Scientist: The site on this bacterial rhodanese-related sulfurtransferase mixes small and greasy side chains with acidic ones, across helices, strands and loops. How does a nanobody cover the nonpolar parts while accommodating the charges among them?

The target sequence is: MDQLAALSEWYRAQCDGDWEHHYGIRIETCDNPGWIVRIDLTGTALASRRFVPIANHIGADGHPIGSQWLDCSVESGVWRGAGDESKLTAILDAFLTWTAQPA

The starting nanobody, numbered sequentially rather than by an antibody scheme, is: QVQLQESGGGLVQAGGSLRLSCTASGRTDSILAMGWFRQAPGKEREFVATVQWSIGFTDYADSVKGRFTISRDNAKNTVYLQMNSLKPEDTAVYYCAALALSADTPGVLEWYWGQGTQVTVSS

The two are predicted to dock like this:
């Protein structure tokens, strides 16, 4: 519940009449199965902020190992969080915690 | 609102160890992360370590990496900081911190702070 409100508020803060016409947030499922969350960082205060990648139960080849997994990183101006079907809230928590970290 | 109670500070010789504890009460179901910051005399408060509450992901300042370990006990709403190989430059007031969703304003993230516990490392 509250994670969605926090994500919505972050999104609102990016909307300046221009950013939202080029960029946004995408939440979708994948066939592993699981969730993928992509959040555009270009033009936001996070564009240059360092993110420590999270890789729980991810093999050296980048594929999940087992049924419980989480993989969050920043690549090419996009924050990407992926996880198994139970991880949507965990993905959102990882992003939201990062947005609130002191500089 | 979240209230934080720290314990475990004290005086220790260089090379020694201390374990800090911090227990959260109040709206603890809204906590996303807990951690530790420290402030030495005449310096600004600096980040030490955090743990994300649901998944246990930890992060550390470079100056403490390999010497300090943060851990959590979700059932007790408690976070710990194990401090090993302590150095005189670790002397500071250590503050427990919690990042939580505001009860009053949907979507607002707030940091809550303890009152601090003194750690003094003598040479």
């Amino acid at each position: 519940m509250d994670q969605l409100a926090a994500l919505s508020e972050w999104y609102r803060a990016q909307c300046d009449g221009d950013w939202e016409h080029h960029y946004g947030i995408r939440i979708e499922t994948c066939d592993n199965p699981g969730w993928i969350v992509r959040i555009d960082l270009t033009g936001t205060a996070l564009a240059s902020r360092r993110f420590v990648p999270i890789a729980n139960h991810i093999g050296a080849d980048g594929h999940p190992i087992g049924s419980q997994w989480l993989d969050c990183s920043v690549e090419s101006g996009v924050w990407r969080g992926a996880g198994d079907e139970s991880k949507l809230t965990a993905i959102l928590d990882a992003f939201l915690t990062w947005t609130a970290q002191p500089a | 609102q979240v209230q934080l109670q720290e314990s475990g500070g004290g005086l220790v010789q260089a090379g020694g160890s201390l374990r800090l504890s911090c227990t959260a009460s109040g709206r603890t179901d809204s906590i996303l992360a807990m951690g530790w910051f420290r402030q030495a005399p005449g310096k600004e408060r600096e980040f030490v370590a955090t743990v994300q509450w649901s998944i246990g992901f930890t992060d550390y300042a470079d100056s403490v990496k390999g010497r300090f370990t943060i851990s959590r006990d979700n059932a007790k709403n408690t976070v710990y900081l194990q401090m090993n190989s302590l150095k005189p430059e670790d002397t500071a007031v250590y503050y427990c911190a919690a990042l939580a969703l505001s009860a009053d304003t949907p979507g607002v993230l707030e940091w809550y702070w303890g009152q601090g516990t003194q750690v003094t490392v003598s040479s």

Colleague: We can take it one replacement at a time. Every structure and binding outcome here is computed, not measured.

Scientist: In CDR1, the binder's L32 only grazes target D93, L96 and T97. Is the L32Y variant predicted to bind more strongly?

Colleague: No, it appears to bind far more weakly, and no reliable bound arrangement emerges. Tyrosine's hydroxyl may be hard to accommodate here, though there are no contacts to check that against.

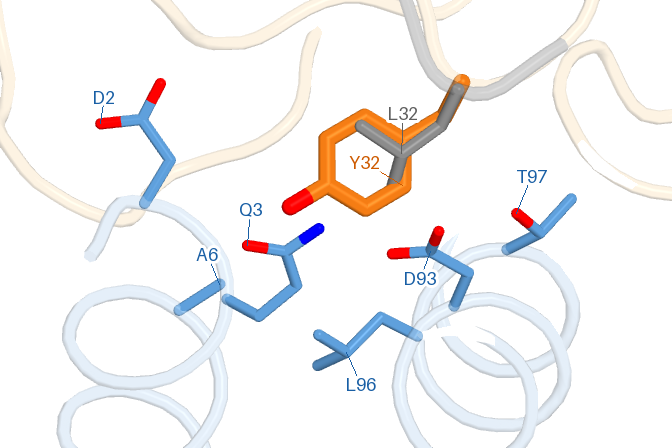
L32Y is shown near target D93, L96 and T97, with the old side chain gray, the new one orange and target residues blue. Here and below, any dashes link polar atoms that lie close in one sampled model; the text counts only contacts that most of the models share.

Scientist: The binder's L109, in CDR3, rests against target L96 and A100. In what direction, if any, would L109F move binding?

Colleague: Sharply downward, in the prediction. The phenylalanine lies against target D2 and A6 instead, suggesting that the ring doesn't fit where leucine sits.

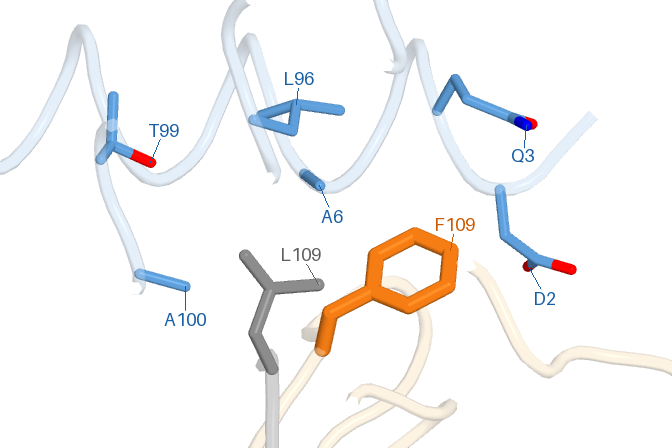
L109F is shown with target D2, A6, L96 and A100.

Scientist: The binder's D59, in CDR2, barely reaches target V52 and Q101. Will D59L let it engage the target more strongly?

Colleague: Yes, more strongly, as modelled. Leucine packs against target V52, and a hydrocarbon is probably a better neighbour for valine than a carboxylate is. The best design so far now carries D59L.

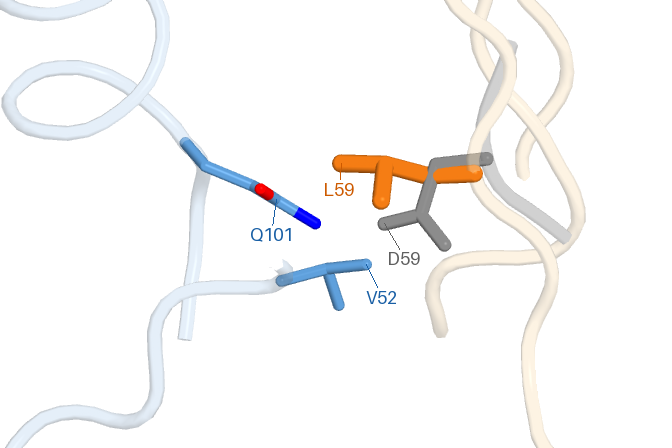
D59L is shown with target V52 and Q101.

Scientist: G107 in the binder's CDR3 skims target A5, A6 and E9. Would you keep the G107R variant or drop it?

Colleague: Drop it; predicted binding suffers badly, with no convincing placement of the binder. Arginine could in principle pair with target E9, but there may be too little room, or the loop may need glycine's flexibility.

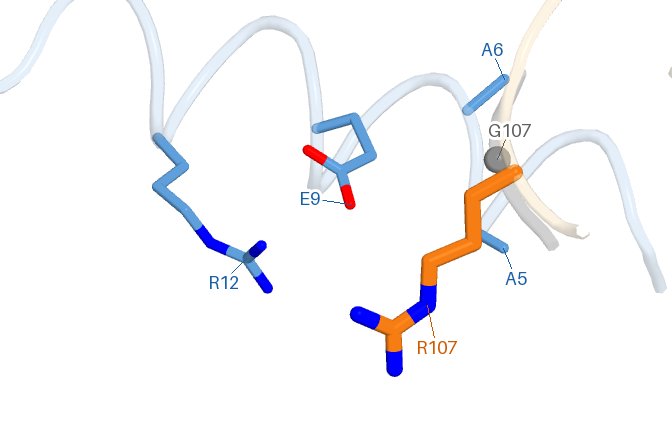
G107R is shown with target A5, A6, E9 and R12.

Scientist: The binder's F57, in CDR2, covers target V52, P53 and I54. Does F57M improve binding?

Colleague: No, it makes predicted binding worse. Methionine retains only target I54, and a new contact between the binder's framework F47 and target P102 doesn't compensate. A broad ring seems to cover this nonpolar stretch better than a thin, flexible chain.

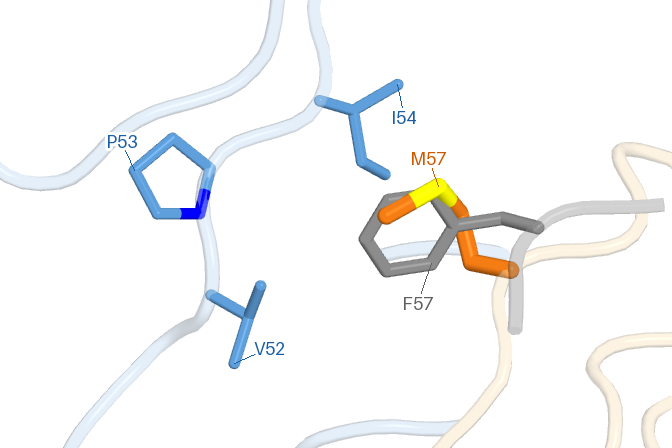
F57M is shown with target V52, P53 and I54.

Scientist: Return to the binder's L109, against target L96 and A100. Is the L109W variant predicted to bind more strongly?

Colleague: No, it appears much weaker, and the complex has no dependable pose. Tryptophan is larger still than phenylalanine, so crowding is a plausible cause.

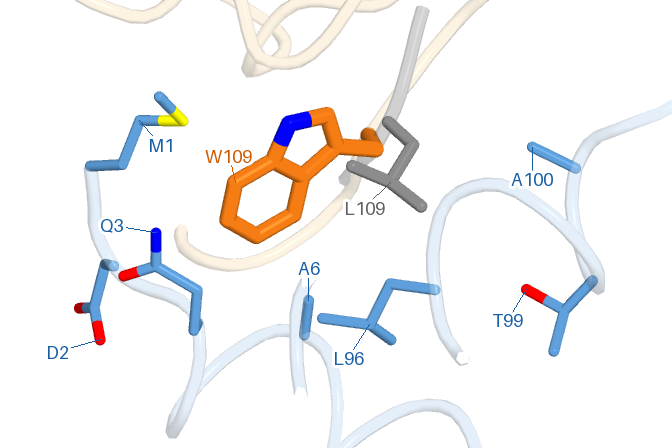
L109W is shown with target D2, A6, L96 and A100.

Scientist: Asparagine is closer to leucine in size. Which way, if any, would L109N move binding, given that same contact with target L96 and A100?

Colleague: Steeply downward, by the prediction, again without a trustworthy pose. A polar amide is presumably a poor partner for those nonpolar side chains, so avoiding bulk isn't enough.

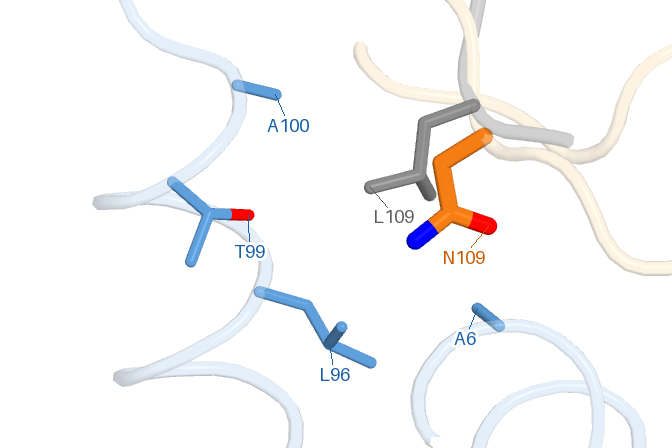
L109N is shown with target A6, L96 and A100.

Scientist: The binder's L32 still has only a light touch on target D93, L96 and T97. Will L32F let it engage more strongly?

Colleague: Yes, it is expected to. The ring packs against target Q3, D93 and L96. Elsewhere, the binder's S54 gains a hydrogen bond to target D93, its I55 meets target A90 and its V108 meets target E9, although its F57 loses target P53.

The ring seems to fill a gap and settle the surrounding loops. Phenylalanine is tyrosine without the hydroxyl, which points to that group as the earlier difficulty. L32F joins D59L in the best design so far.

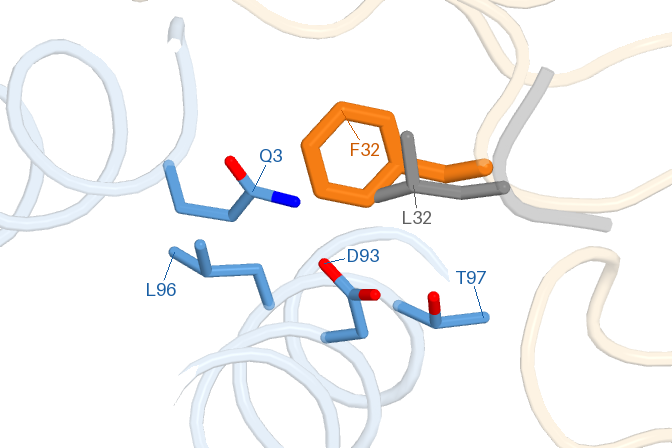
L32F is shown with target Q3, D93, L96 and T97.

Scientist: So the binder's S54, in CDR2, now hydrogen-bonds to target D93. Would you keep S54G or drop it?

Colleague: Drop it; computed binding suffers. Glycine makes no consistent contact with the target. The acid probably misses the serine hydroxyl, and a looser loop could add to the cost.

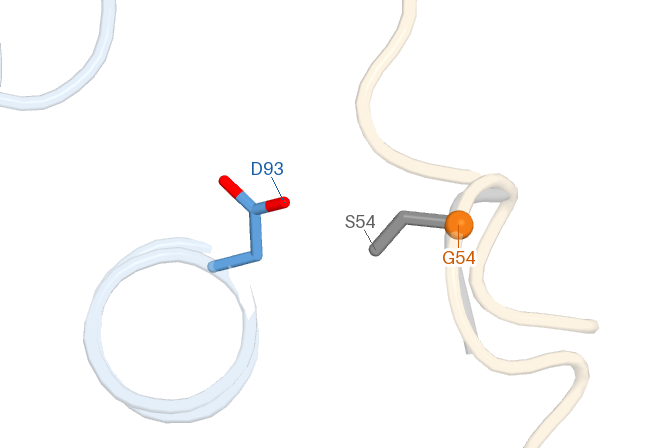
S54G is shown with target D93.

Scientist: Also in CDR2, the binder's Q52 leans on target T97. Does Q52Y improve binding?

Colleague: Yes, according to the prediction. Tyrosine keeps target T97 and adds A94, about a helical turn away. Their short side chains likely leave room for a flat ring to lie along the helix. The best design so far becomes L32F/Q52Y/D59L.

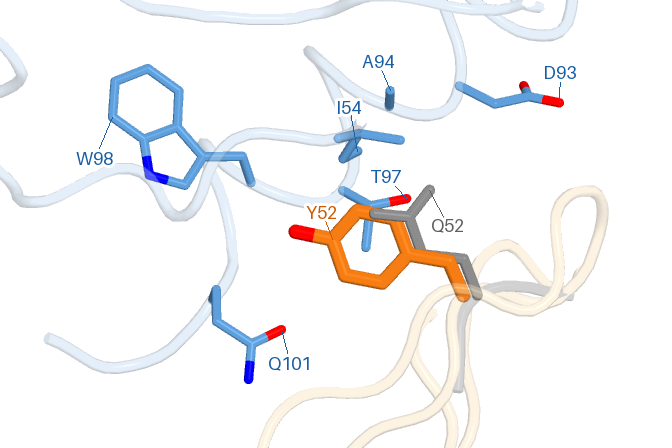
Q52Y is shown with target D93, A94, T97 and W98.

Scientist: In that design, the binder's F32 nestles among target M1, Q3, D93 and L96. Is the F32H variant predicted to bind more strongly?

Colleague: No, it appears to bind far more weakly, and no credible pose is found. Histidine is aromatic, but smaller and more polar. Taken with tyrosine, it suggests that this spot suits a ring with no polar atoms.

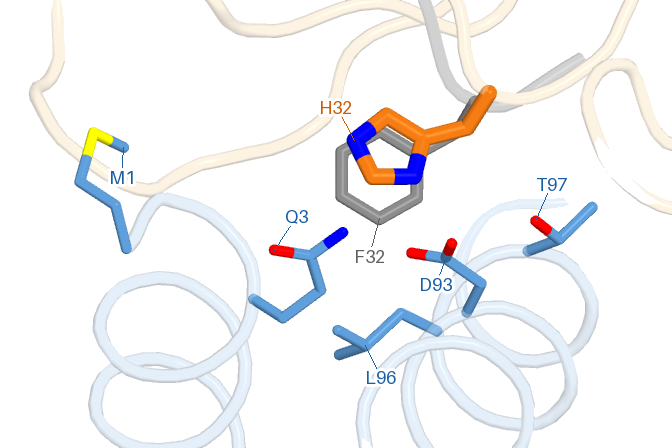
F32H is shown with target M1, Q3, D93 and L96.

Scientist: And in what direction, if any, would F32L move binding, restoring leucine where the ring meets target M1, Q3, D93 and L96?

Colleague: Downward, as modelled. Leucine merely brushes target D93, L96 and T97. The binder also loses the S54 hydrogen bond and the I55 and V108 contacts that arrived with phenylalanine, which supports the idea that the ring helps position other parts of the interface.

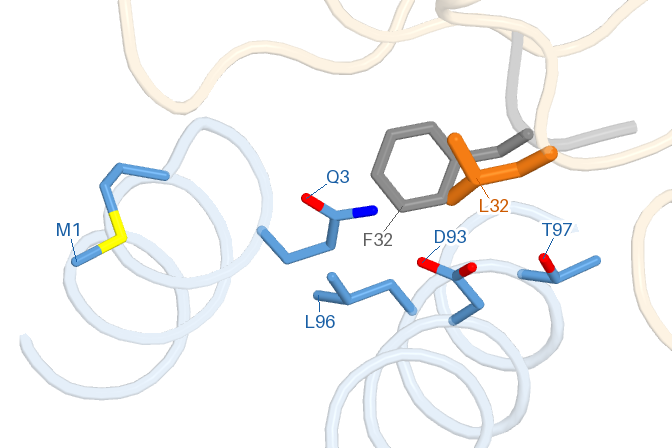
F32L is shown with target M1, Q3, D93, L96 and T97.

Scientist: The binder's Y52 lies over target A94 and T97. Will Y52D let it engage more strongly?

Colleague: No, far less strongly in the prediction. The aspartate sits close to target D93, so repulsion probably compounds the loss of the ring. The binder's F32 loses target D93 and its I55 loses target L70. It does gain a salt bridge from its D62 to target R50, and its L109 and W111 pack against target A6 and A100 respectively, but these don't make up the difference.

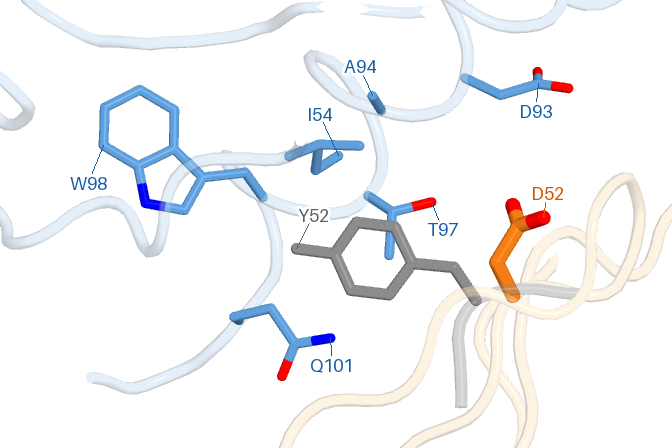
Y52D is shown with target D93, A94 and T97.

Scientist: L99, in the binder's CDR3, presses on target T97 and A100. Would you keep L99N or drop it?

Colleague: Drop it; binding is expected to suffer. Asparagine hardly reaches target A100, and the binder's F32 slips off target Q3 and D93. Leucine likely provides both nonpolar cover for the helix and support for that ring's placement.

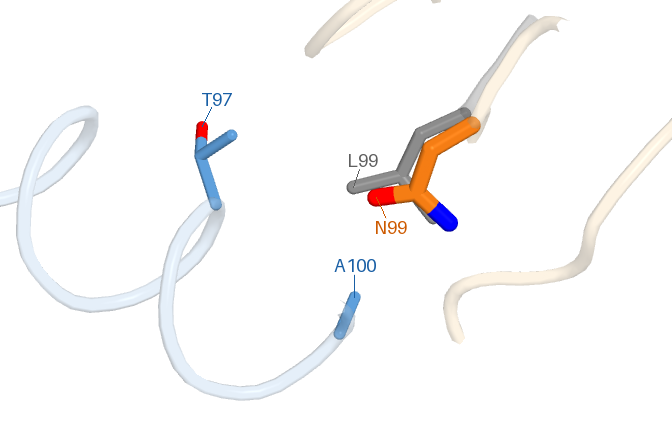
L99N is shown with target T97 and A100.

Scientist: The binder's D29, in CDR1, has only a glancing contact with target M1. Does D29S improve binding?

Colleague: No, it's predicted to be roughly neutral. Serine has a similarly faint contact, with target D2. The position seems too peripheral for this change to matter, and the best design so far keeps its aspartate.

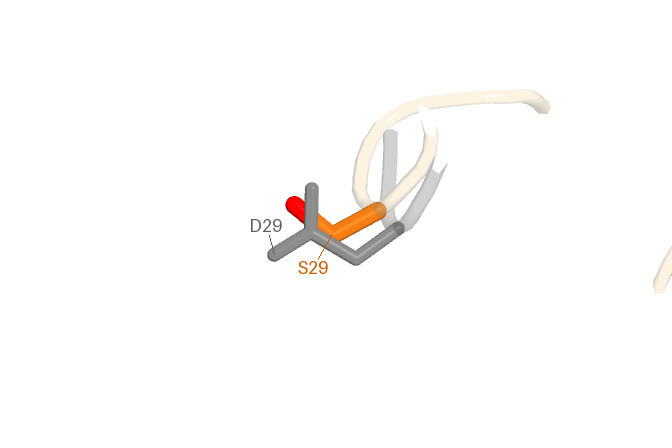
D29S is shown with no target residue close enough to be drawn.

Scientist: Back at the binder's G107, just touching target A5, A6 and E9, is the G107L variant predicted to bind more strongly?

Colleague: No, it appears to bind more weakly. Leucine does pack against target A5, but the binder's neighbouring V108 loses target E9. As with arginine, adding a side chain may disturb a loop that fits best with glycine.

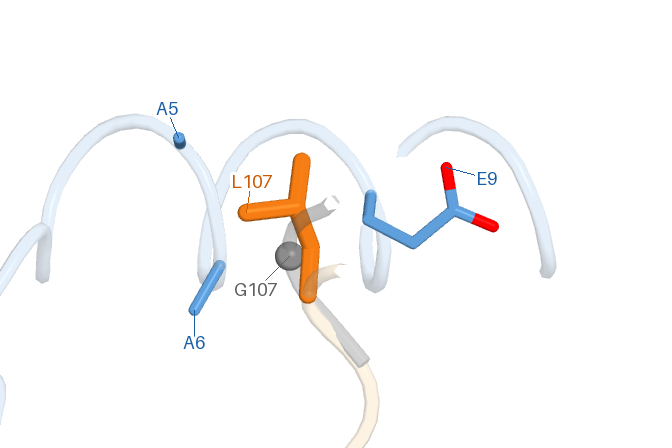
G107L is shown with target A5, A6 and E9.

Scientist: In the best design so far, the binder's L109 sits against target L96. In what direction, if any, would L109V move binding?

Colleague: Far downward, as computed. Valine loses target L96 and only grazes A6, so it is probably too short. With larger and polar side chains also faring poorly, the position seems to need both leucine's shape and its nonpolar character.

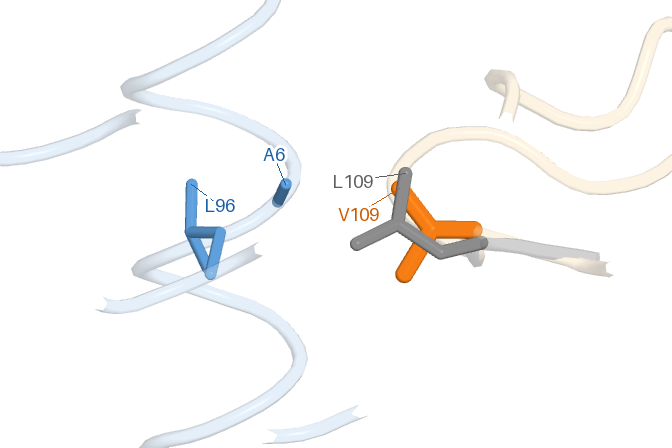
L109V is shown with target A6 and L96.

Scientist: Which design comes out best overall?

Colleague: The one carrying L32F/Q52Y/D59L. It is predicted to bind far better than the starting nanobody, with a confidently modelled interface.

Its sequence is: QVQLQESGGGLVQAGGSLRLSCTASGRTDSIFAMGWFRQAPGKEREFVATVYWSIGFTLYADSVKGRFTISRDNAKNTVYLQMNSLKPEDTAVYYCAALALSADTPGVLEWYWGQGTQVTVSS

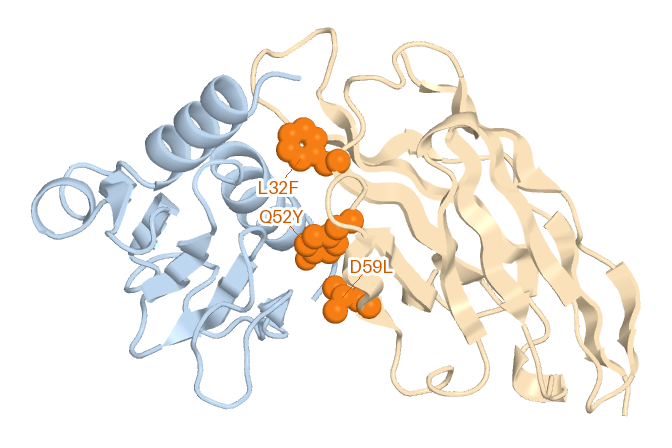
The whole final complex is shown with the target pale blue, the binder pale orange and the side chains that differ from the start as orange spheres.

Scientist: So what does this target want from a binder?

Colleague: The predictions favor close, mostly nonpolar cover of the target helix running from A90 to A100. On the binder, that means phenylalanine at 32 against target L96 and the N-terminus, tyrosine at 52 over target A94 and T97, leucine at 99 on target T97 and A100, and leucine at 109 reaching target L96. The binder's S54 supplies a hydrogen bond to target D93, while its F57 and L59 cover the patch around target V52.

The binder's T50 and W111 also hydrogen-bond to target Q101 and the A100 backbone respectively, and its F37, I55, L101 and V108 add packing, though no variant tests these positions.

The predictions argue against polar rings at binder position 32, an acid at 52 beside target D93, and asparagine in place of either leucine on the helix. They also disfavor larger or shorter side chains at 109 and bulky replacements for G107. An added contact is favored when the rest of the interface can stay seated around it.